The target is a DUF721 domain-containing protein from Bacteroidota: MRKSYPQSIDQVVNEYLKALKIDKKLLEIRTANRWDEIIGKKIANATTKIYVEKQKLYVFISSPVIKQELFIIKDGIIKRFNELAGEQLINDIIFK

The starting baseline is a nanobody, numbered sequentially from its first residue: QVQLVESGGGLVQTGGSLRLSCAASGRTFSLYSMGWFRQAPGKEREFVSSINSDDGSTFYANSVKGRFTISRDNAKNTVYLQMNSLKAEDTAVYYCAATALVLGGLVRPSDYHYWGQGTQVTVSS

Structure prediction before any mutation:
Amino acid sequence: MRKSYPQSIDQVVNEYLKALKIDKKLLEIRTANRWDEIIGKKIANATTKIYVEKQKLYVFISSPVIKQELFIIKDGIIKRFNELAGEQLINDIIFK
Amino acid sequence: QVQLVESGGGLVQTGGSLRLSCAASGRTFSLYSMGWFRQAPGKEREFVSSINSDDGSTFYANSVKGRFTISRDNAKNTVYLQMNSLKAEDTAVYYCAATALVLGGLVRPSDYHYWGQGTQVTVSS
């Protein structure tokens, strides 16, 4: 009645990795929901969609003028986003 | 994008007052948080004061709290620094700065993306 050690170890590792991905995704969502704290309500109101995928923050901006200003300060936004999250969640921002 | 030009610096006696102005050119001034920094010879640029674009809240370095007041006039695209009870230690080049960021006290020079050329303030006894 030996339990299948390779299957049991693989199952434990996979469940651990799944839990880590869920925790990270929740942190990404919570941090993204605090976008207005980083750039203010005026710019947040011009943001139609925002999410994190593969360590990139995707920001959809309805105003070309605001999009241009955010691009200029991109590195500052990345720093503030990661500070707010408490870890390195993103390394780039994609403006759509 | 914005261009910033400071004015109002000069020579003043200890205990005196000066009002610095920073005129911003370009559109969207109301989107920017504004800051004042200063740099004495041989020293690093240090934070003086900031005013948040989102809620208008203000922050001051401890060395100037109670003596300096930052304000802004969005209709004139201008931010001001009223400096009262000036001391010799306030002698420096004063720089105006702008950013679209709002998080934190905006106390670091790296928080700001647009800078003026500076105006000299000299306080003599």

None of these designs has a measured affinity behind it; the structures and the verdicts on binding alike are computed predictions.

The first mutation was Tyr32Arg, in CDR1 of the nanobody. Tyr32 hydrogen-bonded to the target's Glu69 and lay against the same residue. The mutant was predicted to destabilize the complex by a large margin, so Tyr32 stayed. The model did not settle on a position for the new arginine. The likely reason is that the tyrosine's hydrogen bond and aromatic contact were lost, with no dependable replacement from the arginine, even with an acidic residue nearby.

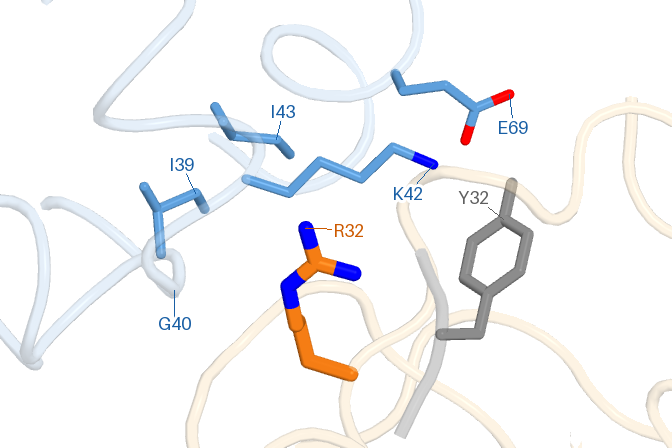
Close-up of Tyr32Arg, with the old side chain in gray, the new one in orange and target residues Ile39, Gly40, Lys42, Ile43 and Glu69 in blue. Here and below, any dashes link polar atoms that lie close in one sampled model; some don't hold up in repeat predictions, and the text doesn't count them.

Next came Leu106Ile, in CDR3. Leu106 sat at the edge of the interface, with only a slight contact to the target's Arg80. The mutant was expected to bind about as well as the baseline, which was left as it was. Ile106 had no lasting contact with the target. Around it, the backbone of Val102 gained a hydrogen bond to Arg80 while that of Leu103 lost one, and Val102 and Leu103 gave up some packing against Gly40 and Ile38. A swap between two similar hydrophobic residues at the periphery probably had little to change.

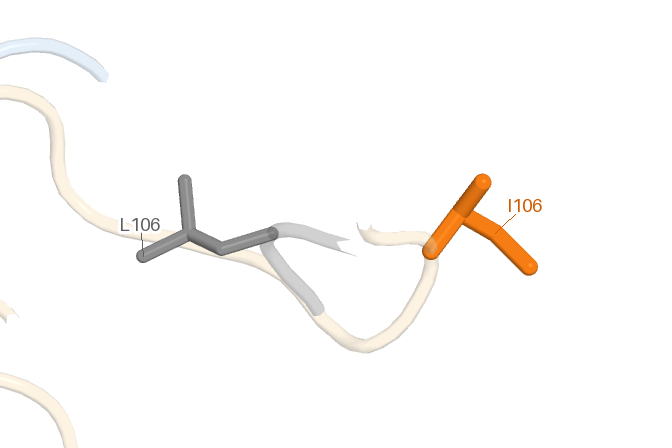
Close-up of Leu106Ile, with the old binder laid onto the new pose and no target residue close enough to be drawn.

Val102Ala shortened another CDR3 side chain. Val102 shared a backbone-to-backbone hydrogen bond with the target's Ile38 and packed against Ile38, Ile39 and Gly40. No real change in binding was predicted, and Val102 was kept. Ala102 held the backbone hydrogen bond but touched only Ile39 with any substance, and the neighbouring Leu103 lost its packing on Ile38. The preserved backbone bond may explain why trimming the side chain cost so little.

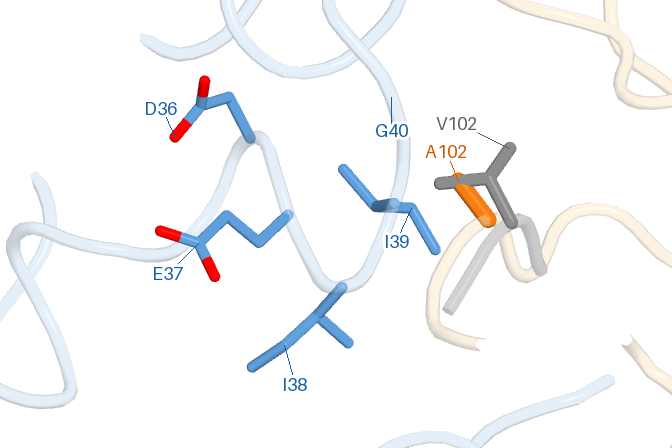
Close-up of Val102Ala, with target residues Asp36, Glu37, Ile38, Ile39 and Gly40.

Asp111Asn replaced an acidic CDR3 residue with its neutral counterpart. Asp111 formed a salt bridge with the target's Arg80. The mutant was expected to be a weaker binder than the baseline, and the aspartate remained. Asn111 made no lasting contact with the target, and Leu103 lost both its backbone hydrogen bond to Arg80 and its packing on Ile38. Asparagine is similar in size but carries no charge, so the missing salt bridge is the probable cause.

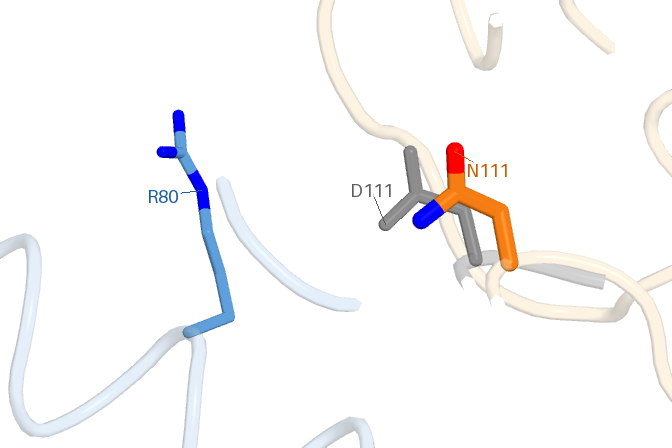
Close-up of Asp111Asn, with target residue Arg80.

Leu103Glu put an acid at a CDR3 position where leucine packed against the target's Ile38, Arg80 and Leu84, with its backbone hydrogen-bonded to Arg80. This mutant, too, was predicted to destabilize the complex, and was not carried forward. Glu103 did form a salt bridge with Arg80 and a backbone-to-backbone hydrogen bond with Glu37, but it also lay close to the like-charged Glu83. Repulsion from the acidic residues around it probably offset the new salt bridge.

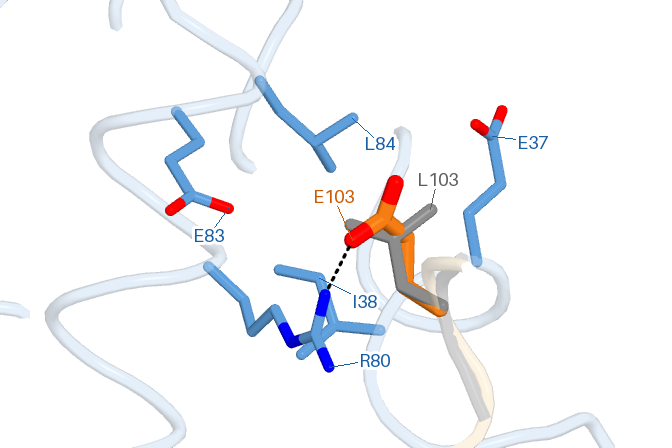
Close-up of Leu103Glu, with target residues Glu37, Ile38, Arg80, Glu83 and Leu84.

Leu101Gln changed a CDR3 residue that packed against Ile73, Gly76, Ile77 and Arg80 on the target's helices. It was expected to be a weaker binder, so Leu101 stayed in place. The glutamine had no well-defined position in the model. A polar side chain is a poor match for a largely hydrophobic patch, which is the simplest explanation.

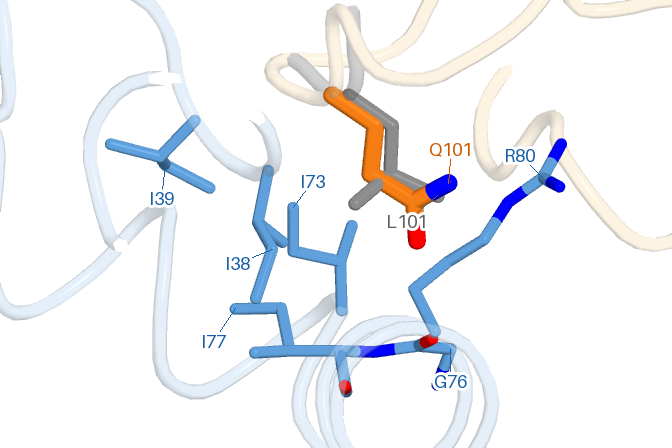
Close-up of Leu101Gln, with target residues Ile38, Ile39, Ile73, Gly76, Ile77 and Arg80.

Leu103Arg returned to position 103, this time with a positive charge in place of the leucine that touched Ile38, Arg80 and Leu84. Predicted binding was roughly level with the baseline, which did not change. Arg103 formed a salt bridge with the target's Glu37 and still packed against Leu84, although it sat near the like-charged Arg34. Elsewhere, Gln1 gained packing on Ile72 and Leu31 on Ile43, while Arg108 lost its salt bridge with Glu83. The attraction to Glu37 may have made up for the lost hydrophobic contact.

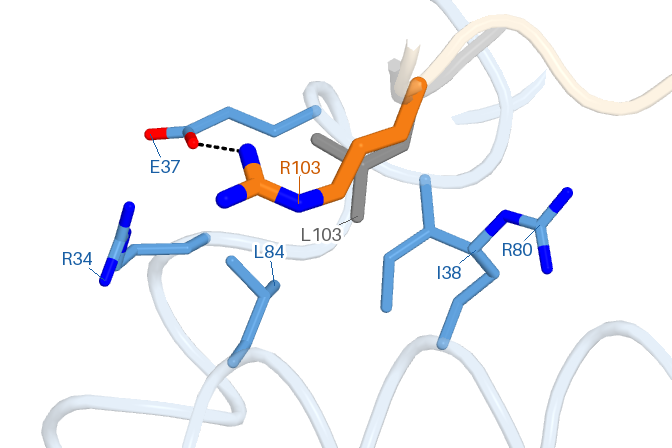
Close-up of Leu103Arg, with target residues Arg34, Glu37, Ile38, Arg80 and Leu84.

Ala100Leu enlarged a small CDR3 side chain that made only slight contact with the target's Ile39, Ile43 and Ile73. The mutant was predicted to stabilize the complex, and Leu100 became part of the baseline. It packed against Ile43, Glu69, Leu70 and Ile73, and Leu31 gained a contact with Ile66, while Leu101 lost its packing on Gly76. The longer hydrophobic side chain most likely helped by covering more of the target's hydrophobic surface.

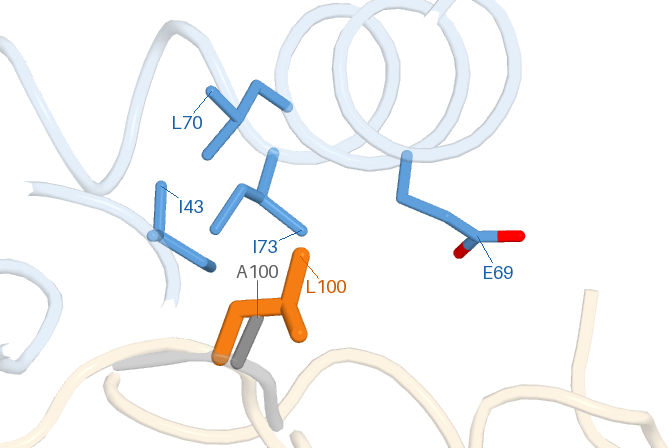
Close-up of Ala100Leu, with target residues Ile43, Glu69, Leu70 and Ile73.

With Leu100 in place, His113Arg was tried near the end of CDR3, where His113 packed against the target's Ile73. The mutant was expected to bind less well than the baseline, and His113 was retained. Arg113 reached both Ile72 and Ile73, so contact was not what it lacked, although Leu103 lost its packing on Glu37. A full positive charge resting on isoleucines, with no acidic partner found, is a plausible reason.

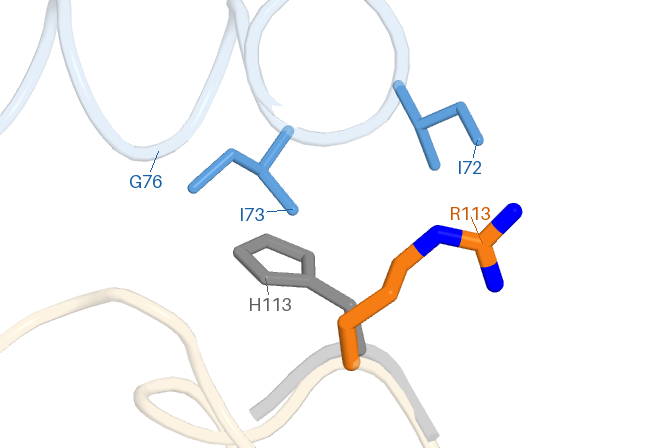
Close-up of His113Arg, with target residues Ile72, Ile73 and Gly76.

Leu101Asp placed an acid at position 101, where leucine in this baseline packed against the target's Ile77 and Arg80. The mutant was predicted to be a far weaker binder, and the leucine stayed. Asp101 gained a salt bridge with Arg80, but the packing on Ile77 disappeared, as did that of Leu100 on Leu70. One salt bridge probably could not repay the cost of setting a charge among hydrophobic residues.

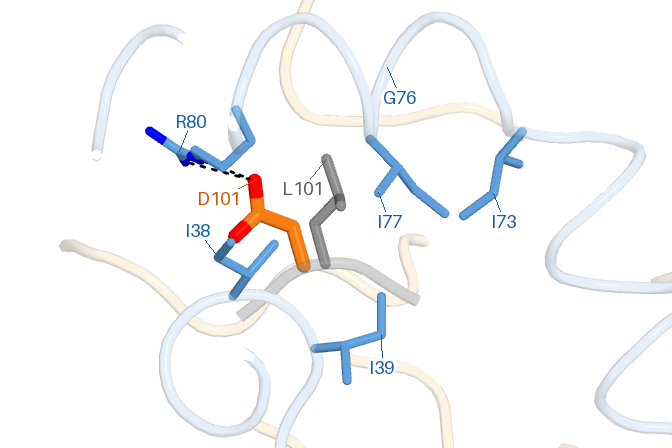
Close-up of Leu101Asp, with target residues Ile38, Ile39, Ile73, Gly76, Ile77 and Arg80.

Ser30Phe added an aromatic ring in CDR1, at a residue whose backbone hydrogen-bonded to the target's Lys42. Its predicted binding was essentially the same as the baseline's, so Ser30 was kept. Phe30 preserved the backbone hydrogen bond and packed against Lys42, while Leu31 lost its contact with Ile66. The gain and the loss may simply have cancelled out.

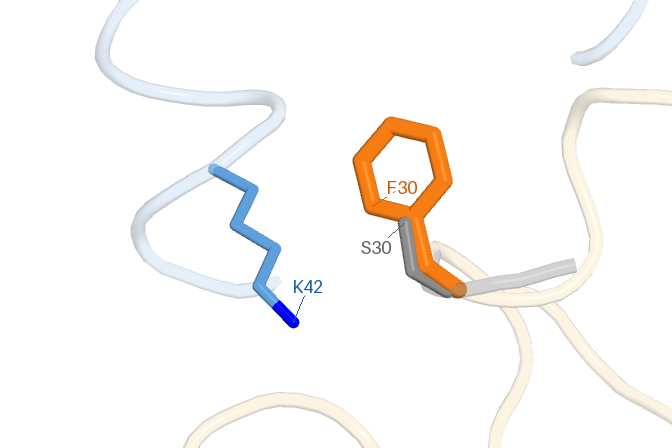
Close-up of Ser30Phe, with target residue Lys42.

Asp111Val tested a hydrophobic side chain in place of the aspartate that was salt-bridged to the target's Arg80. The complex was predicted to be less stable, and Asp111 remained in the baseline. Val111 made only marginal contact with Arg80, and packing was also lost between Leu100 and Leu70 and between Leu103 and Glu37. As with asparagine, the new side chain had no negative charge to offer Arg80, which likely accounts for the drop.

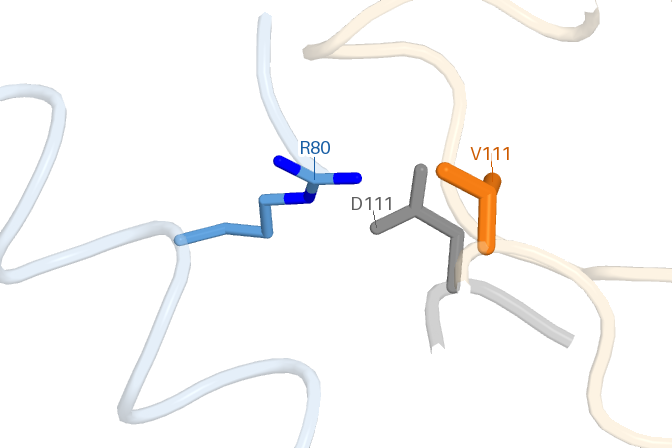
Close-up of Asp111Val, with target residue Arg80.

His113Lys brought the other common basic residue to position 113, again replacing a histidine that packed against Ile73. A weaker binder was expected, and the mutation was dropped. Lys113 lay along Ile72 and Ile73, and Leu101 regained packing on Gly76, yet neither was enough. The result matches that of arginine, and the same explanation fits: a charged side chain on a hydrophobic patch without a partner.

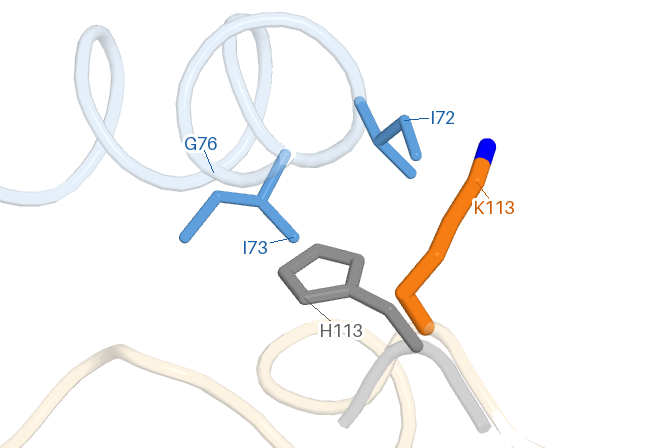
Close-up of His113Lys, with target residues Ile72, Ile73 and Gly76.

Ser53Arg lengthened a CDR2 side chain that only grazed the target's Lys42. The mutant was predicted to destabilize the complex, leaving the baseline with Ser53. Arg53 hydrogen-bonded to the backbone of Ile39 and packed against Ile43. At the same time, the backbone hydrogen bond from Ser30 to Lys42 was lost, along with the packing of Leu31 on Ile66 and of Asp54 on Lys41. The large side chain perhaps disturbed more contacts than it supplied.

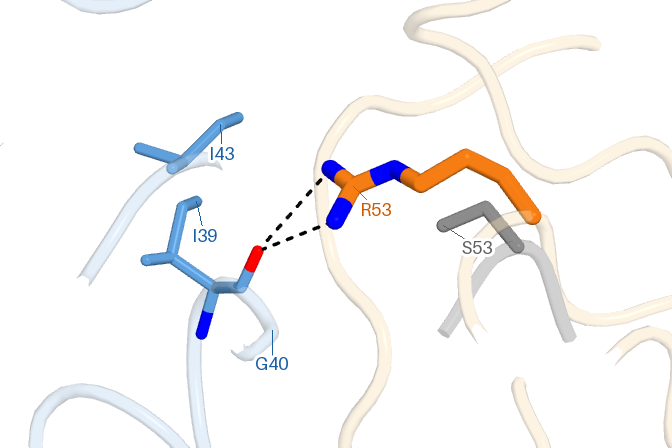
Close-up of Ser53Arg, with target residues Ile39, Gly40 and Ile43.

Leu101Ile exchanged one hydrophobic residue for another at position 101, where leucine packed against Ile77 and Arg80. The mutant was expected to be a stronger binder, and Ile101 joined Leu100 in the baseline. Its listed packing was on Gly76 and Arg80. The side chain stayed hydrophobic, as the site seems to require, but the contacts do not show why isoleucine should surpass leucine.

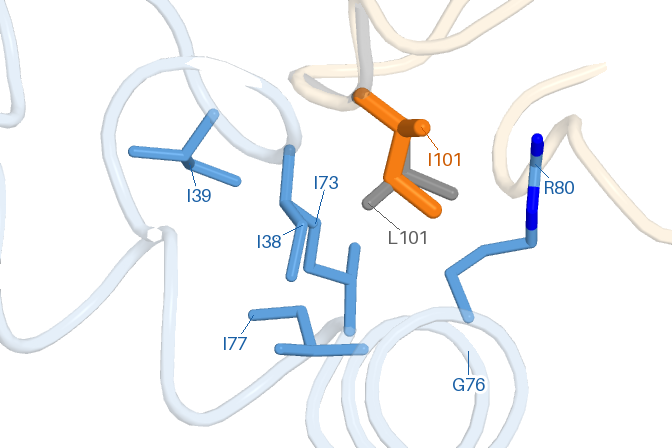
Close-up of Leu101Ile, with target residues Ile38, Ile39, Ile73, Gly76, Ile77 and Arg80.

Val107Ala trimmed a CDR3 residue that had no lasting contact with the target. The mutant was predicted to be a much weaker binder, and Val107 was kept. Ala107 did not touch the target either; the one recorded loss was the salt bridge between Asp54 and the target's Lys41, in a different loop. These contacts do not explain so large a drop.

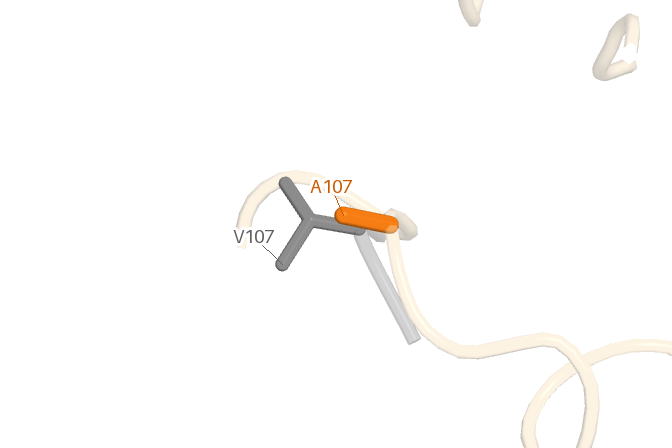
Close-up of Val107Ala, with no target residue close enough to be drawn.

Ser33Asn altered a CDR1 residue that likewise had no lasting contact with the target. It was predicted to destabilize the complex strongly, so the serine stayed. Asn33 made no lasting contact itself. Val102 gained packing on Glu37 and Ile38, but Asp54 lost its packing and salt bridge with Lys41, and Ile101 lost its packing on Arg80. Why a change away from the target had this effect cannot be read from the contacts.

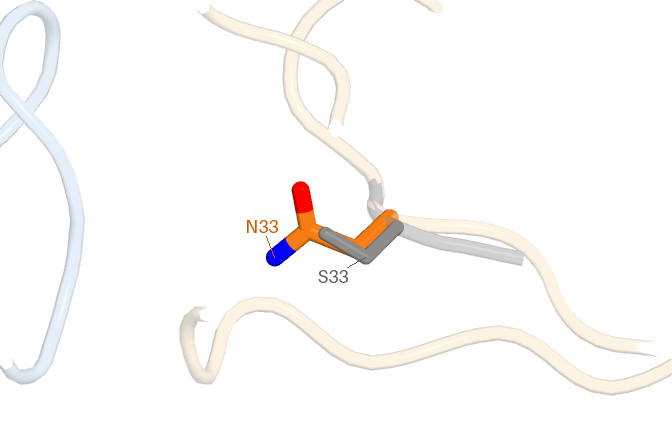
Close-up of Ser33Asn, with no target residue close enough to be drawn.

Ser110Gly removed a CDR3 side chain that hydrogen-bonded to the target's Lys79. The mutant was predicted to stabilize the complex, and Gly110 entered the baseline. Gly110 had no lasting contact with the target. Thr28 and Tyr32 gained packing on Glu69, and Asp54 gained a hydrogen bond to the backbone of Lys42, but the salt bridge from Asp54 to Lys41 and the packing of Val102 on Gly40 were lost. With gains and losses so mixed, the reason remains open.

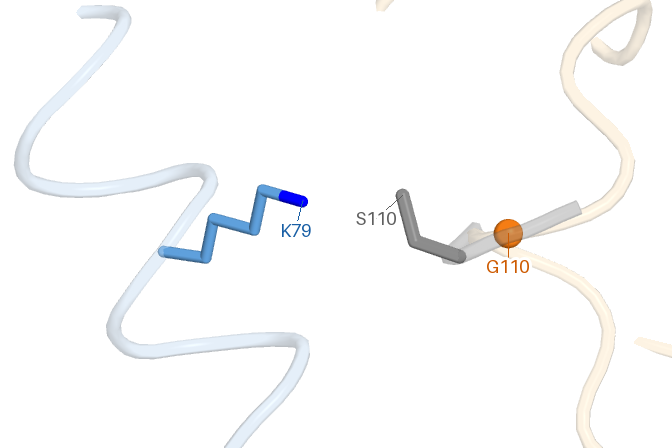
Close-up of Ser110Gly, with target residue Lys79.

The best design overall was therefore the starting nanobody with Ala100Leu + Leu101Ile + Ser110Gly, predicted to be a far stronger binder than the start: QVQLVESGGGLVQTGGSLRLSCAASGRTFSLYSMGWFRQAPGKEREFVSSINSDDGSTFYANSVKGRFTISRDNAKNTVYLQMNSLKAEDTAVYYCAATLIVLGGLVRPGDYHYWGQGTQVTVSS

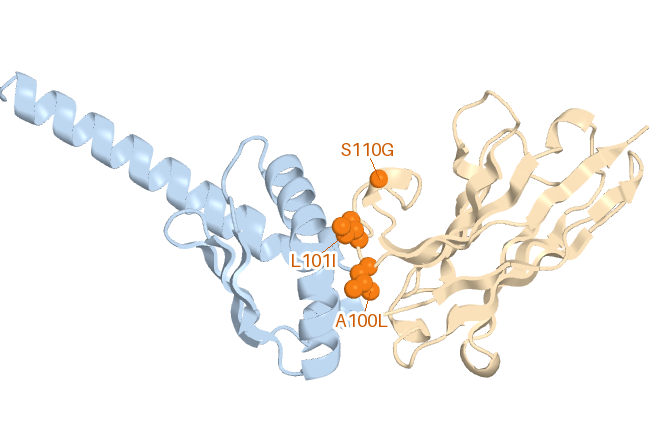
The whole final complex, with the target in pale blue, the binder in pale orange and the side chains that differ from the start as orange spheres.

For this target, the predictions favor a binder whose CDR3 covers the helical hydrophobic surface and whose polar residues match the charges around it. At position 100, leucine was favored over alanine, lying against Ile43, Glu69 and Ile73 in the final model. Position 101 wants a hydrophobic side chain facing Ile73, Gly76 and Ile77: isoleucine ranked above leucine, while glutamine and especially aspartate are best avoided. Position 111 favors aspartate, which pairs with Arg80; neither asparagine nor valine could replace it. Tyr32 appears valuable beside Glu69, with arginine a poor substitute. His113 is better left alone than changed to lysine or arginine, and Ser53 is better left small than changed to arginine.

Some positions were more forgiving. Position 103 accepted leucine or arginine but not glutamate, in keeping with the acidic residues nearby. Val102 could be cut to alanine while its backbone bond to Ile38 held, and Ser30 could become phenylalanine, though neither change brought a gain. Contact alone was not a sufficient guide: Val107 and Ser33 had no lasting contact with the target, yet the mutations tried there were predicted to be very costly, and Ser110Gly was favored despite losing a hydrogen bond. Asp54 and Arg108 also make polar contacts in the final model, with Lys41 and Lys42 and with Glu83 respectively, but neither was mutated, so their importance remains untested.